Mutating an antibody Fv against an Enterococcus cecorum helix-turn-helix regulator

This site poses a problem of mixed chemistry. Arginines and lysines lie among tyrosines and aliphatic residues, spread over helices and loops, so a binder has to cover nonpolar surface without leaving nearby charges stranded. The target is a helix-turn-helix transcriptional regulator from Enterococcus cecorum, possibly a single domain of it.

Target sequence: MNGYQKLKELRESKGLSIEEMAKLLGRTPKTYKRIEDGITLITGYNFLKRIKENFPDFDMNELYKS

Starting Fv: VH: QVQLKESGPGILQPSQTLSLTCSFSGFSLSYGFGGNSWIRQPSGKGLEWLAHIEYEDEKSYNPSLKSRLKISKDTSNNQVFLKITSVDTADTATYYCVQGFGKYWGQGTSVTVSS VL: DIVLTQSPGSLAVSLGQRATISCRASESLLFFDLNNFHWYQQKPGQPPKLLIYRASFRASGIPDRFSGSGSRTDFTLTINPVEADDVATYYCQQDLENTYTFGAGTKLEIK

Folding the sequences together gives this model.
């Protein structure tokens, strides 16, 4: 299981579109889609901060499990 | 496969500006690649972080060196740059380009500031 | 500024034994469930290599005799058993709040 799948599952569980999630996380829809699809690495302090701030119950360690 | 390669002048004189280039292959910066850092290591000594640039052009600098550092990127040429002004012999080191929480490191480029 | 204090500065260990390296941060590195803390190995003449990220997750290709533990301010790298290939300098590193700091390093030698 990779963290990209967990991020997608989080978005879908909240009923959010790619565009809505991208806005919450401070990315363009294209860039967010590439992150969710595993093309672009899940990195950057501010991106991670926005995930936790918008989804406080999400266990952030799920993003780094193999 | 992501590969990073540093290039620089090799040898400088004190007071000059050190310009470093990190060139990427196997990935494009235009795809929103994450952050990139510059780290240096004097011979036989530890690692010192210099600067970091994020995907959205947010920049951070080592506070003790901040007034001398400028990080930038050119996404069309797939490059990240670091400038260090007013160099001195203390800036002699191997300079590394680093990506992805330190997952990818270049081989380093040696810089000597001769007195 | 966050300070990372590694101990010991050097360590001599017999083959097959356990090596334990500590790193202490001057403030908590835990941010939203994540420890902003990583371990690197550097062999002579080579760039550093990521061993452990987020305190406890092993990087790809790293054997399971390397493990990381700890949280917040106190972190430990364990190598068990130590093999000849492990002769290197080990660095801890933090990346909290877009700042980056390295520990001074711990040199591991075979006794």
């Amino acid at each position: 299981m990779n963290g990209y799948q967990k991020l997608k599952e989080l978005r879908e569980s909240k009923g959010l579109s790619i565009e809505e999630m991208a806005k919450l996380l401070g990315r363009t829809p294209k860039t967010y889609k590439r992150i969710e699809d595993g093309i672009t690495l899940i990195t950057g302090y501010n991106f991670l901060k926005r995930i936790k701030e918008n989804f406080p119950d999400f266990d952030m360690n799920e993003l780094y499990k193999s | 496969q992501v590969q990073l390669k540093e290039s620089g002048p090799g040898i400088l004189q004190p007071s000059q500006t050190l310009s470093l280039t990190c060139s990427f292959s196997g990935f494009s910066l235009s795809y929103g690649f994450g952050g990139n850092s510059w780290i240096r290591q004097p011979s036989g000594k530890g690692l010192e972080w210099l600067a970091h640039i994020e995907y959205e052009d947010e920049k951070s600098y080592n506070p003790s060196l901040k007034s001398r550092l400028k990080i930038s990127k050119d996404t069309s040429n797939n490059q990240v740059f670091l400038k260090i002004t007013s160099v001195d012999t203390a800036d002699t080191a191997t300079y590394y380009c680093v990506q992805g929480f330190g997952k990818y490191w270049g081989q380093g480029t040696s810089v000597t500031v001769s007195s | 500024d966050i300070v990372l204090t590694q101990s010991p500065g050097s360590l001599a260990v017999s083959l097959g034994q356990r090596a334990t390296i500590s790193c202490r941060a001057s403030e908590s590195l835990l941010f939203f469930d994540l420890n902003n803390f990583h371990w690197y190995q550097q062999k002579p003449g080579q760039p550093p290599k990521l061993l452990i990220y987020r305190a406890s997750f092993r990087a790809s290709g790293i054997p399971d005799r390397f493990s990381g533990s700890g949280s917040r301010t106190d972190f430990t790298l364990t190598i068990n058993p130590v093999e000849a290939d492990d002769v290197a300098t080990y660095y801890c590193q933090q990346d909290l709040e877009n700042t980056y700091t390295f520990g001074a390093g711990t040199k591991l030698e075979i006794k």

Every structure and outcome here comes from prediction, and none from measurement at the bench. Binder residues carry HC or LC for the heavy or light chain and are numbered sequentially along each, with no antibody numbering scheme. Residues without a prefix belong to the target.

In the starting model, HC E56 forms salt bridges with R27 and R50, and LC D33 forms one with K52. LC F31 and LC F32 lie against the stretch from Y45 to K52, while LC L34, LC Y53, LC R54 and LC F57 gather around Y64. Each candidate is compared with the parent sequence, meaning the best design up to that point.

Candidate 1. HC E58R + LC D33Q ranks lower than the parent sequence. In the parent, HC E58 hydrogen-bonds to N46 and LC D33 pairs with K52. The candidate has no reliable docked model, so its contacts cannot be read. Removing two acids and adding an arginine plausibly suits this lysine- and arginine-rich surface poorly.

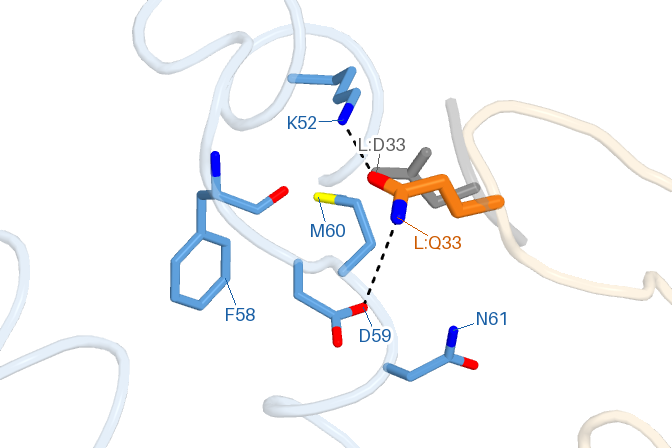
LC D33Q near target K52, D59, M60 and N61, with the old side chain gray, the new one orange and target residues blue. Only one of the repeated predictions is pictured each time, with dashes for its possible hydrogen bonds; only those that persist from model to model count as bonds in the text.

Candidate 2. HC Y55R + LC F31Y is predicted to destabilize the complex severely. HC Y55 originally rests against R27, and LC F31 against Y45 and K49. Again the placement is too uncertain to interpret. An arginine beside R27 could be repelled, though the added hydroxyl on the light chain may also contribute.

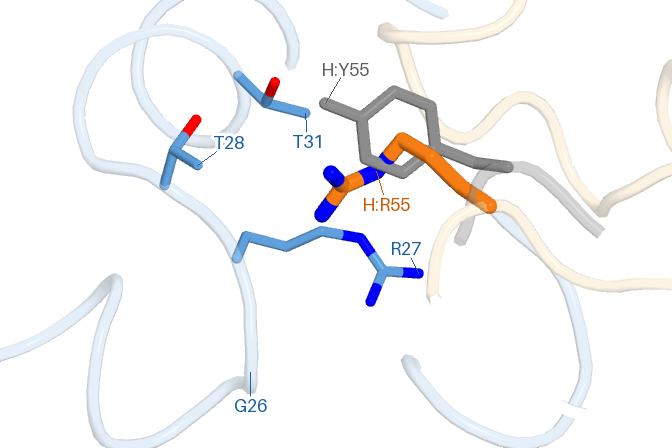
HC Y55R with target R27, T28 and T31.

Candidate 3. HC E56T + LC Y53W is expected to hurt. Threonine cannot replace the salt bridges from HC E56 to R27 and R50, and tryptophan enlarges a framework residue that sits against Y64. The lost charge is a reasonable suspect, but no dependable pose emerges to check it, and the starting Fv remains the parent.

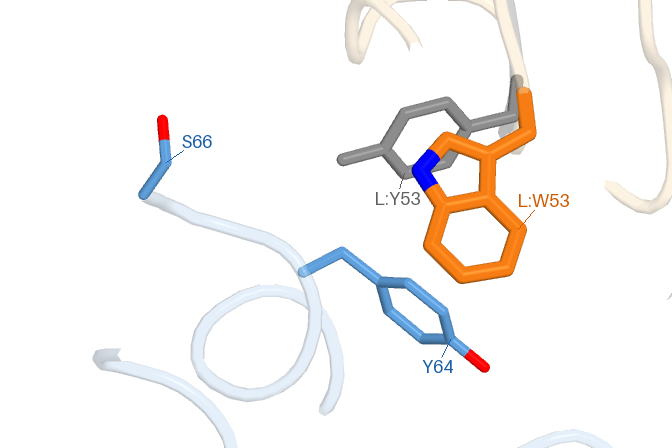
LC Y53W with target Y64 and S66.

Candidate 4. HC F27I + HC Y31G ranks about level with the parent sequence and is not kept. HC F27 has no consistent target contact, and isoleucine only grazes T40. Glycine gives up the packing of HC Y31 on R34 for a faint contact with T31, while HC K103 now meets L41. The tyrosine may be dispensable, or the new contacts may offset its loss.

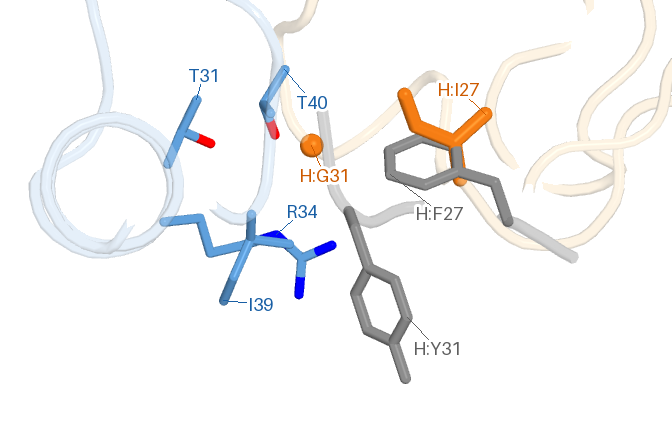
HC Y31G and HC F27I with target T31, R34, I39 and T40.

Candidate 5. HC F27W + LC L96V is expected to help greatly and becomes the parent sequence. Neither old residue holds a steady contact, whereas the tryptophan packs against T40 and the valine against Y45 from CDR-L3. CDR-L1 adjusts too: LC F31 largely lets go of Y45, LC F32 takes it up, and both LC F32 and LC L34 reach L48. Fuller nonpolar coverage probably explains the gain, though I cannot divide it between the mutations.

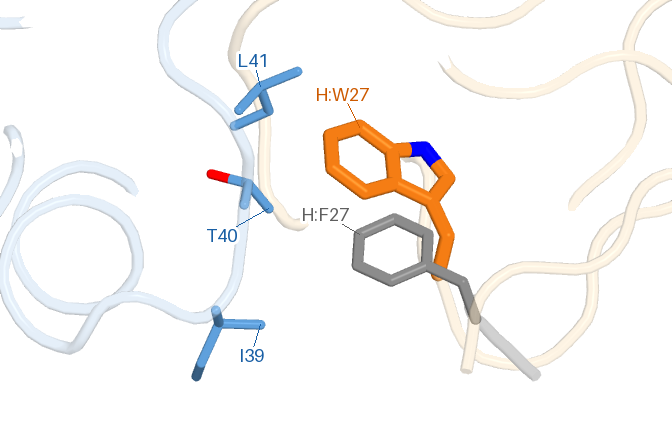
HC F27W with target I39, T40 and L41.

Candidate 6. LC D95N + LC N98D is far inferior by the score. Position LC 95 only brushes Y45 with either side chain. LC D98 makes closer contact than the asparagine, packing on Y45 and hydrogen-bonding to its backbone. Elsewhere, however, HC E56 loses R50 and LC D33 loses a hydrogen bond to the M60 backbone. Moving a charge within CDR-L3 may cost more across the interface than it gains locally.

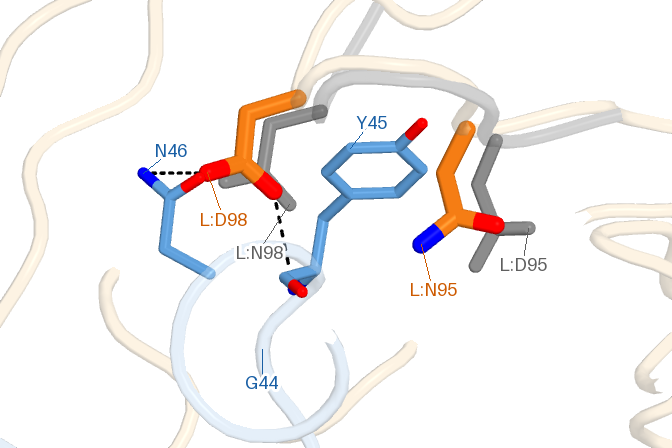
LC N98D and LC D95N with target G44, Y45 and N46.

Candidate 7. LC L34I + LC N36D ranks much lower. Isoleucine keeps the leucine's contacts with M60, N61 and Y64 but misses L48, and the aspartate leaves Y45, which the asparagine touched. LC F31 moves onto Y45, L48 and K49 as LC F32 withdraws from the first two, and the HC E56 bridge to R50 disappears. A charge beside this nonpolar patch, or altered branching, may unsettle the loop.

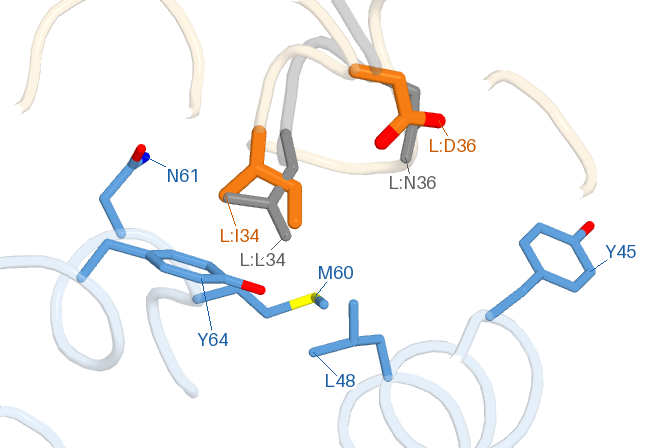
LC L34I and LC N36D with target Y45, L48, M60, N61 and Y64.

Candidate 8. HC E56D + LC F57L is expected to hurt badly. Aspartate preserves the charge but is one methylene shorter, and it holds neither R27 nor R50. Leucine retains Y64 but loses the phenylalanine's contact with K65. LC F32 picks up M60, while LC N36 slips off Y45. The lost salt bridges suggest that the acid needs reach as well as charge.

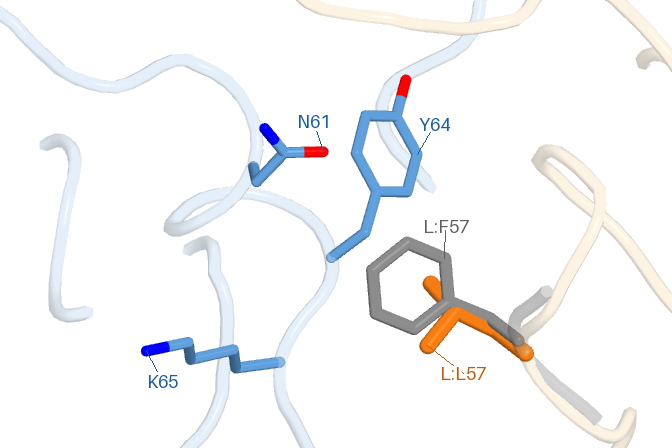
LC F57L with target N61, Y64 and K65.

Candidate 9. LC F31I + LC D33Y is predicted to destabilize the complex strongly. Isoleucine packs on Y45, which the phenylalanine hardly reaches. Tyrosine lies against K52 and keeps the backbone hydrogen bond to N61, but forfeits the aspartate's salt bridge and M60 contacts. HC E56 also loses both arginines and LC N36 loses Y45, although HC F101 gains G44. Packing against K52 seems a poor substitute for pairing with its charge.

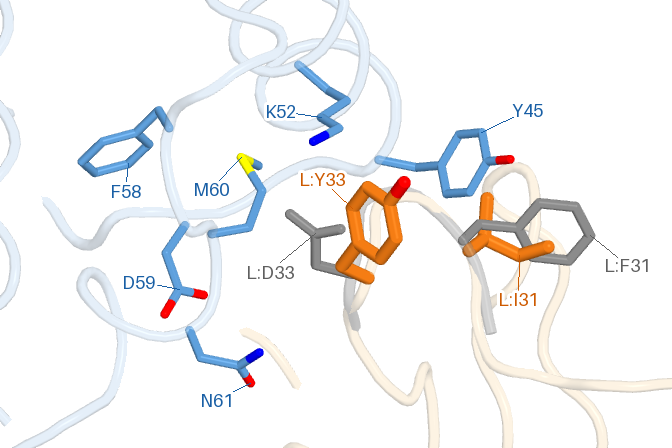
LC D33Y and LC F31I with target Y45, K52, M60 and N61.

Candidate 10. LC F31L + LC D33N also ranks far below the parent sequence. Leucine reaches Y45, but the asparagine retains only the backbone bond to N61. The HC E56 bridge to R50 goes, as does packing by LC L34 on L48 and LC N36 on Y45. Although the amide removes a like-charge approach to D59, I infer that pairing with K52 matters more. All three replacements of LC D33 fit that reading, though each comes with another mutation.

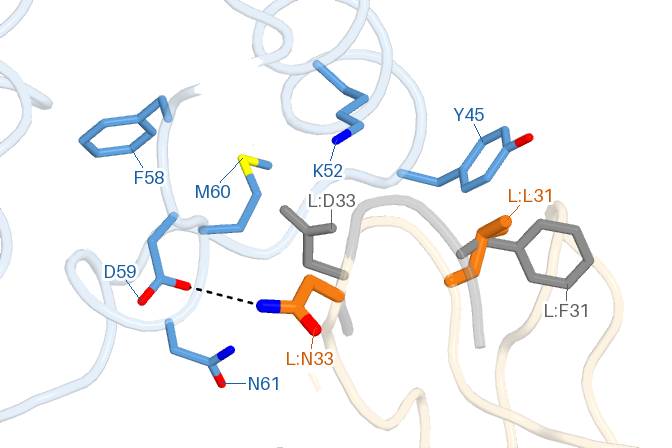
LC D33N and LC F31L with target Y45, K52, D59 and N61.

Candidate 11. HC F33I + LC N36F is superior by the score and is carried forward. The isoleucine keeps I35 and trades T40 and L41 for F47. The new phenylalanine covers both Y45 and L48, where asparagine touched only Y45, and LC N98 gains a hydrogen bond to the Y45 backbone. Both new side chains meet hydrophobic partners, so either could account for the improvement.

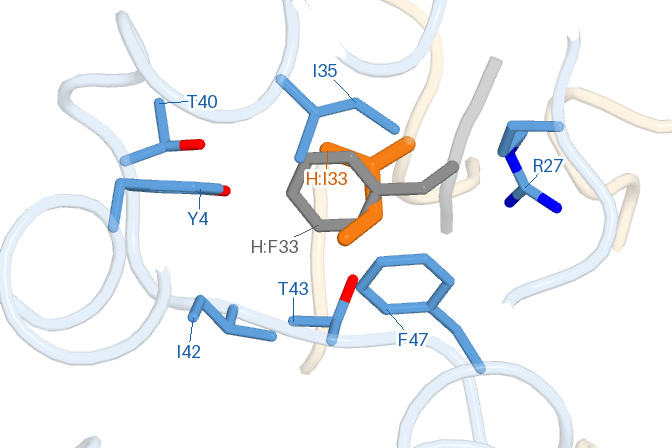
HC F33I with target I35, T40 and F47.

Candidate 12. LC Y53R + LC V96N is far inferior by the score. Arginine stays on Y64 but loses the tyrosine's contact with L41, and asparagine scarcely touches Y45, where valine packed. The pose shifts: HC E56 finds T28 and T31 and HC Y31 finds I39, but HC I33 leaves I35 and F47, and HC G32 loses its backbone bond to R27. Polar groups probably suit these two hydrophobic contacts poorly.

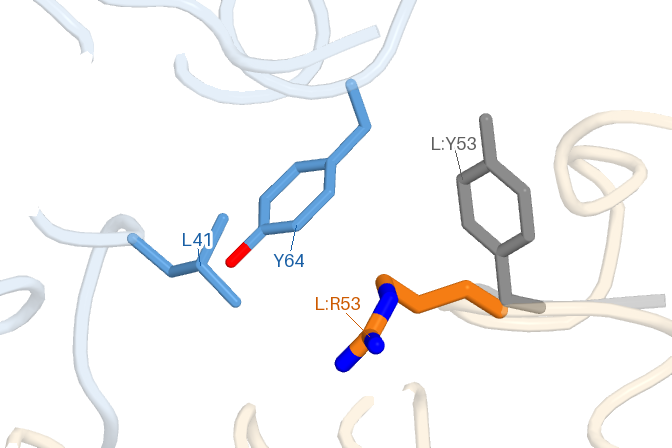
LC Y53R with target L41 and Y64.

Candidate 13. LC F36Y + LC F57W leaves the ranking essentially unchanged, so the parent sequence stands. Tryptophan covers Y64 and K65 as phenylalanine does. Tyrosine keeps Y45 but drops L48, as do LC F32 and LC L34, and LC N98 loses its bond to the Y45 backbone. The contacts do not explain why these losses cost so little.

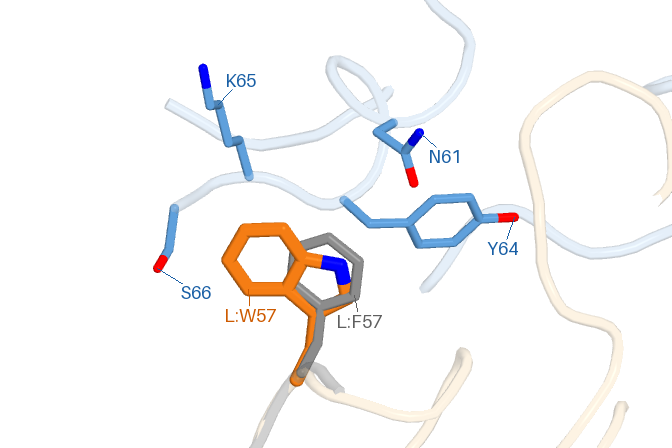
LC F57W with target N61, Y64 and K65.

Candidate 14. HC Y31K + LC Y53I is expected to make little difference and is not adopted. Lysine only skims R34 and D37, abandoning the tyrosine's packing and backbone hydrogen bonds at R34 and G38. Isoleucine preserves both L41 and Y64, suggesting that LC 53 can do without a ring. HC I33 and HC G32 lose contacts, perhaps offset by new hydrogen bonds from HC E54 to T43 and the G44 backbone, and from HC E56 to T31.

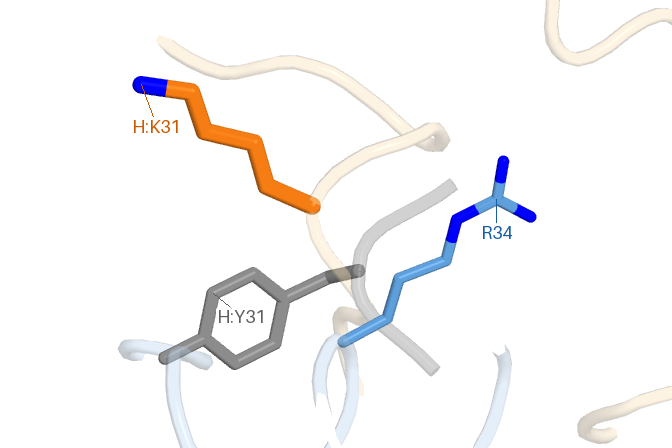
HC Y31K with target R34, the old binder laid onto the new pose.

Candidate 15. LC F32Y + LC F57G ranks lower. The tyrosine holds Y45, K49 and K52 but no longer L48, and glycine surrenders the packing on Y64 and K65 altogether. Since the previous loss of L48 contacts, in candidate 13, costs little, stripping the ring from LC 57 may be the greater problem.

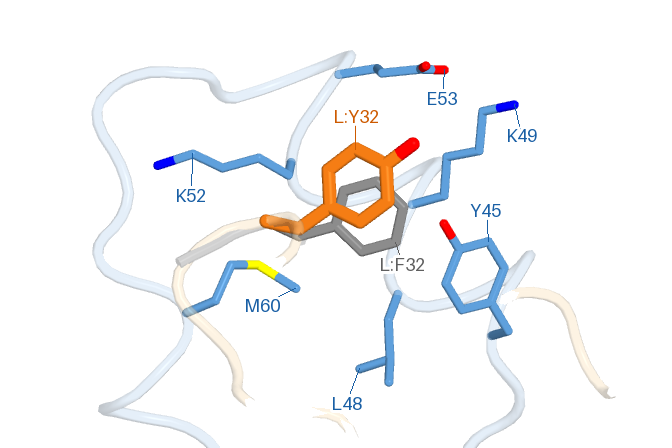
LC F32Y with target Y45, L48, K49 and K52.

Candidate 16. HC K103E + LC F31P is predicted to stabilize the complex and becomes the parent sequence. The lysine has no steady partner, whereas glutamate packs against T40 and L41 and hydrogen-bonds to the L41 backbone from CDR-H3. Proline settles onto Y45. LC D33 loses its M60 contacts but also moves away from D59. The new hydrogen bond could explain the gain, as could a stiffer CDR-L1. Touching Y45 from LC 31 is evidently insufficient, since isoleucine and leucine do so in much poorer candidates.

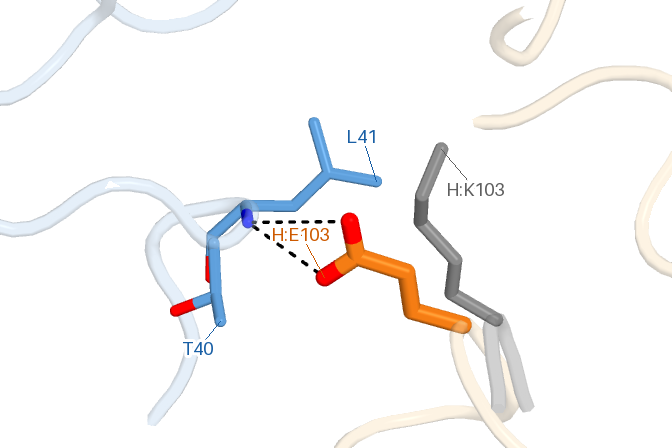
HC K103E with target T40 and L41.

Candidate 17. HC Y55L + HC E103I is expected to hurt considerably. Leucine lies against T31 instead of R27. Isoleucine still touches L41, but loses T40 and has no side-chain group to accept a hydrogen bond. HC Y31 also loses its bonds to the R34 and I35 backbone and its packing on I35. Both the ring against R27 and the polar contact at L41 may matter.

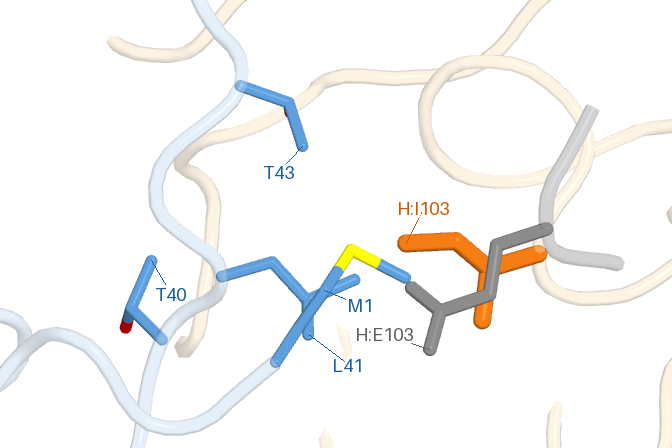
HC E103I with target T40, L41 and T43.

Candidate 18. LC F32I + LC N98L is inferior by the score. Isoleucine keeps L48, K49 and K52 but misses Y45. Leucine packs on Y45, which asparagine merely grazed, yet LC P31 and LC V96 both come off it. One new contact apparently fails to make up for the disturbed packing around this tyrosine.

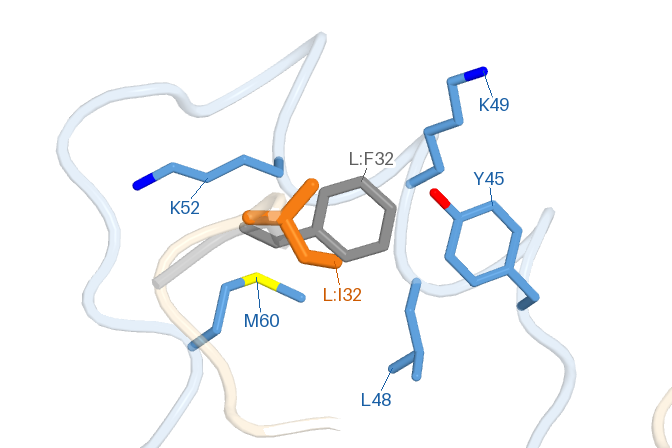
LC F32I with target Y45, L48, K49 and K52.

The best design overall is candidate 16, which ranks far above the start and has a confidently predicted interface. It carries HC F27W + HC F33I + HC K103E + LC F31P + LC N36F + LC L96V. HC W27 shows no steady contact in this model, so its earlier packing on T40 may not be its lasting role.

Final Fv: VH: QVQLKESGPGILQPSQTLSLTCSFSGWSLSYGIGGNSWIRQPSGKGLEWLAHIEYEDEKSYNPSLKSRLKISKDTSNNQVFLKITSVDTADTATYYCVQGFGEYWGQGTSVTVSS VL: DIVLTQSPGSLAVSLGQRATISCRASESLLPFDLNFFHWYQQKPGQPPKLLIYRASFRASGIPDRFSGSGSRTDFTLTINPVEADDVATYYCQQDVENTYTFGAGTKLEIK

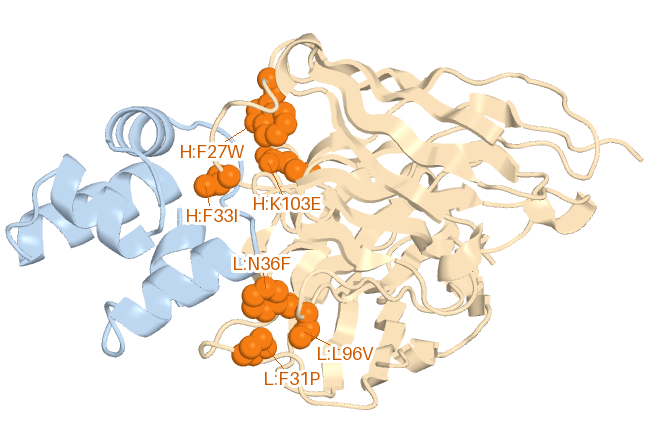
The whole final complex, with the target pale blue, the binder pale orange and side chains that differ from the start as orange spheres.

What the predictions favor against this target is nonpolar coverage flanked by well-placed acids, with the caution that every mutation is tested in a pair. Y45 is the center of the packing, met by LC P31, LC F32, LC F36, LC V96 and LC E97, with the two phenylalanines extending to L48. Y64 is covered by LC L34, LC R54, a hydrophobic residue at LC 53 and an aromatic one at LC 57. On the heavy chain, the preferred design sets isoleucine at HC 33 against I35 and F47, and tyrosine at HC 55 against R27. HC Y31 makes extensive contacts but appears replaceable.

The favored acids are a glutamate at HC 56 long enough to reach R27 and R50, an aspartate at LC 33 for K52, and a glutamate at HC 103 for the L41 backbone. The predictions argue against neutralizing these acids or shortening HC E56, adding arginine at HC 55, HC 58 or LC 53, and putting aspartate at LC 36 or asparagine at LC 96 beside Y45. They also discourage gaining one local contact at the expense of established ones elsewhere.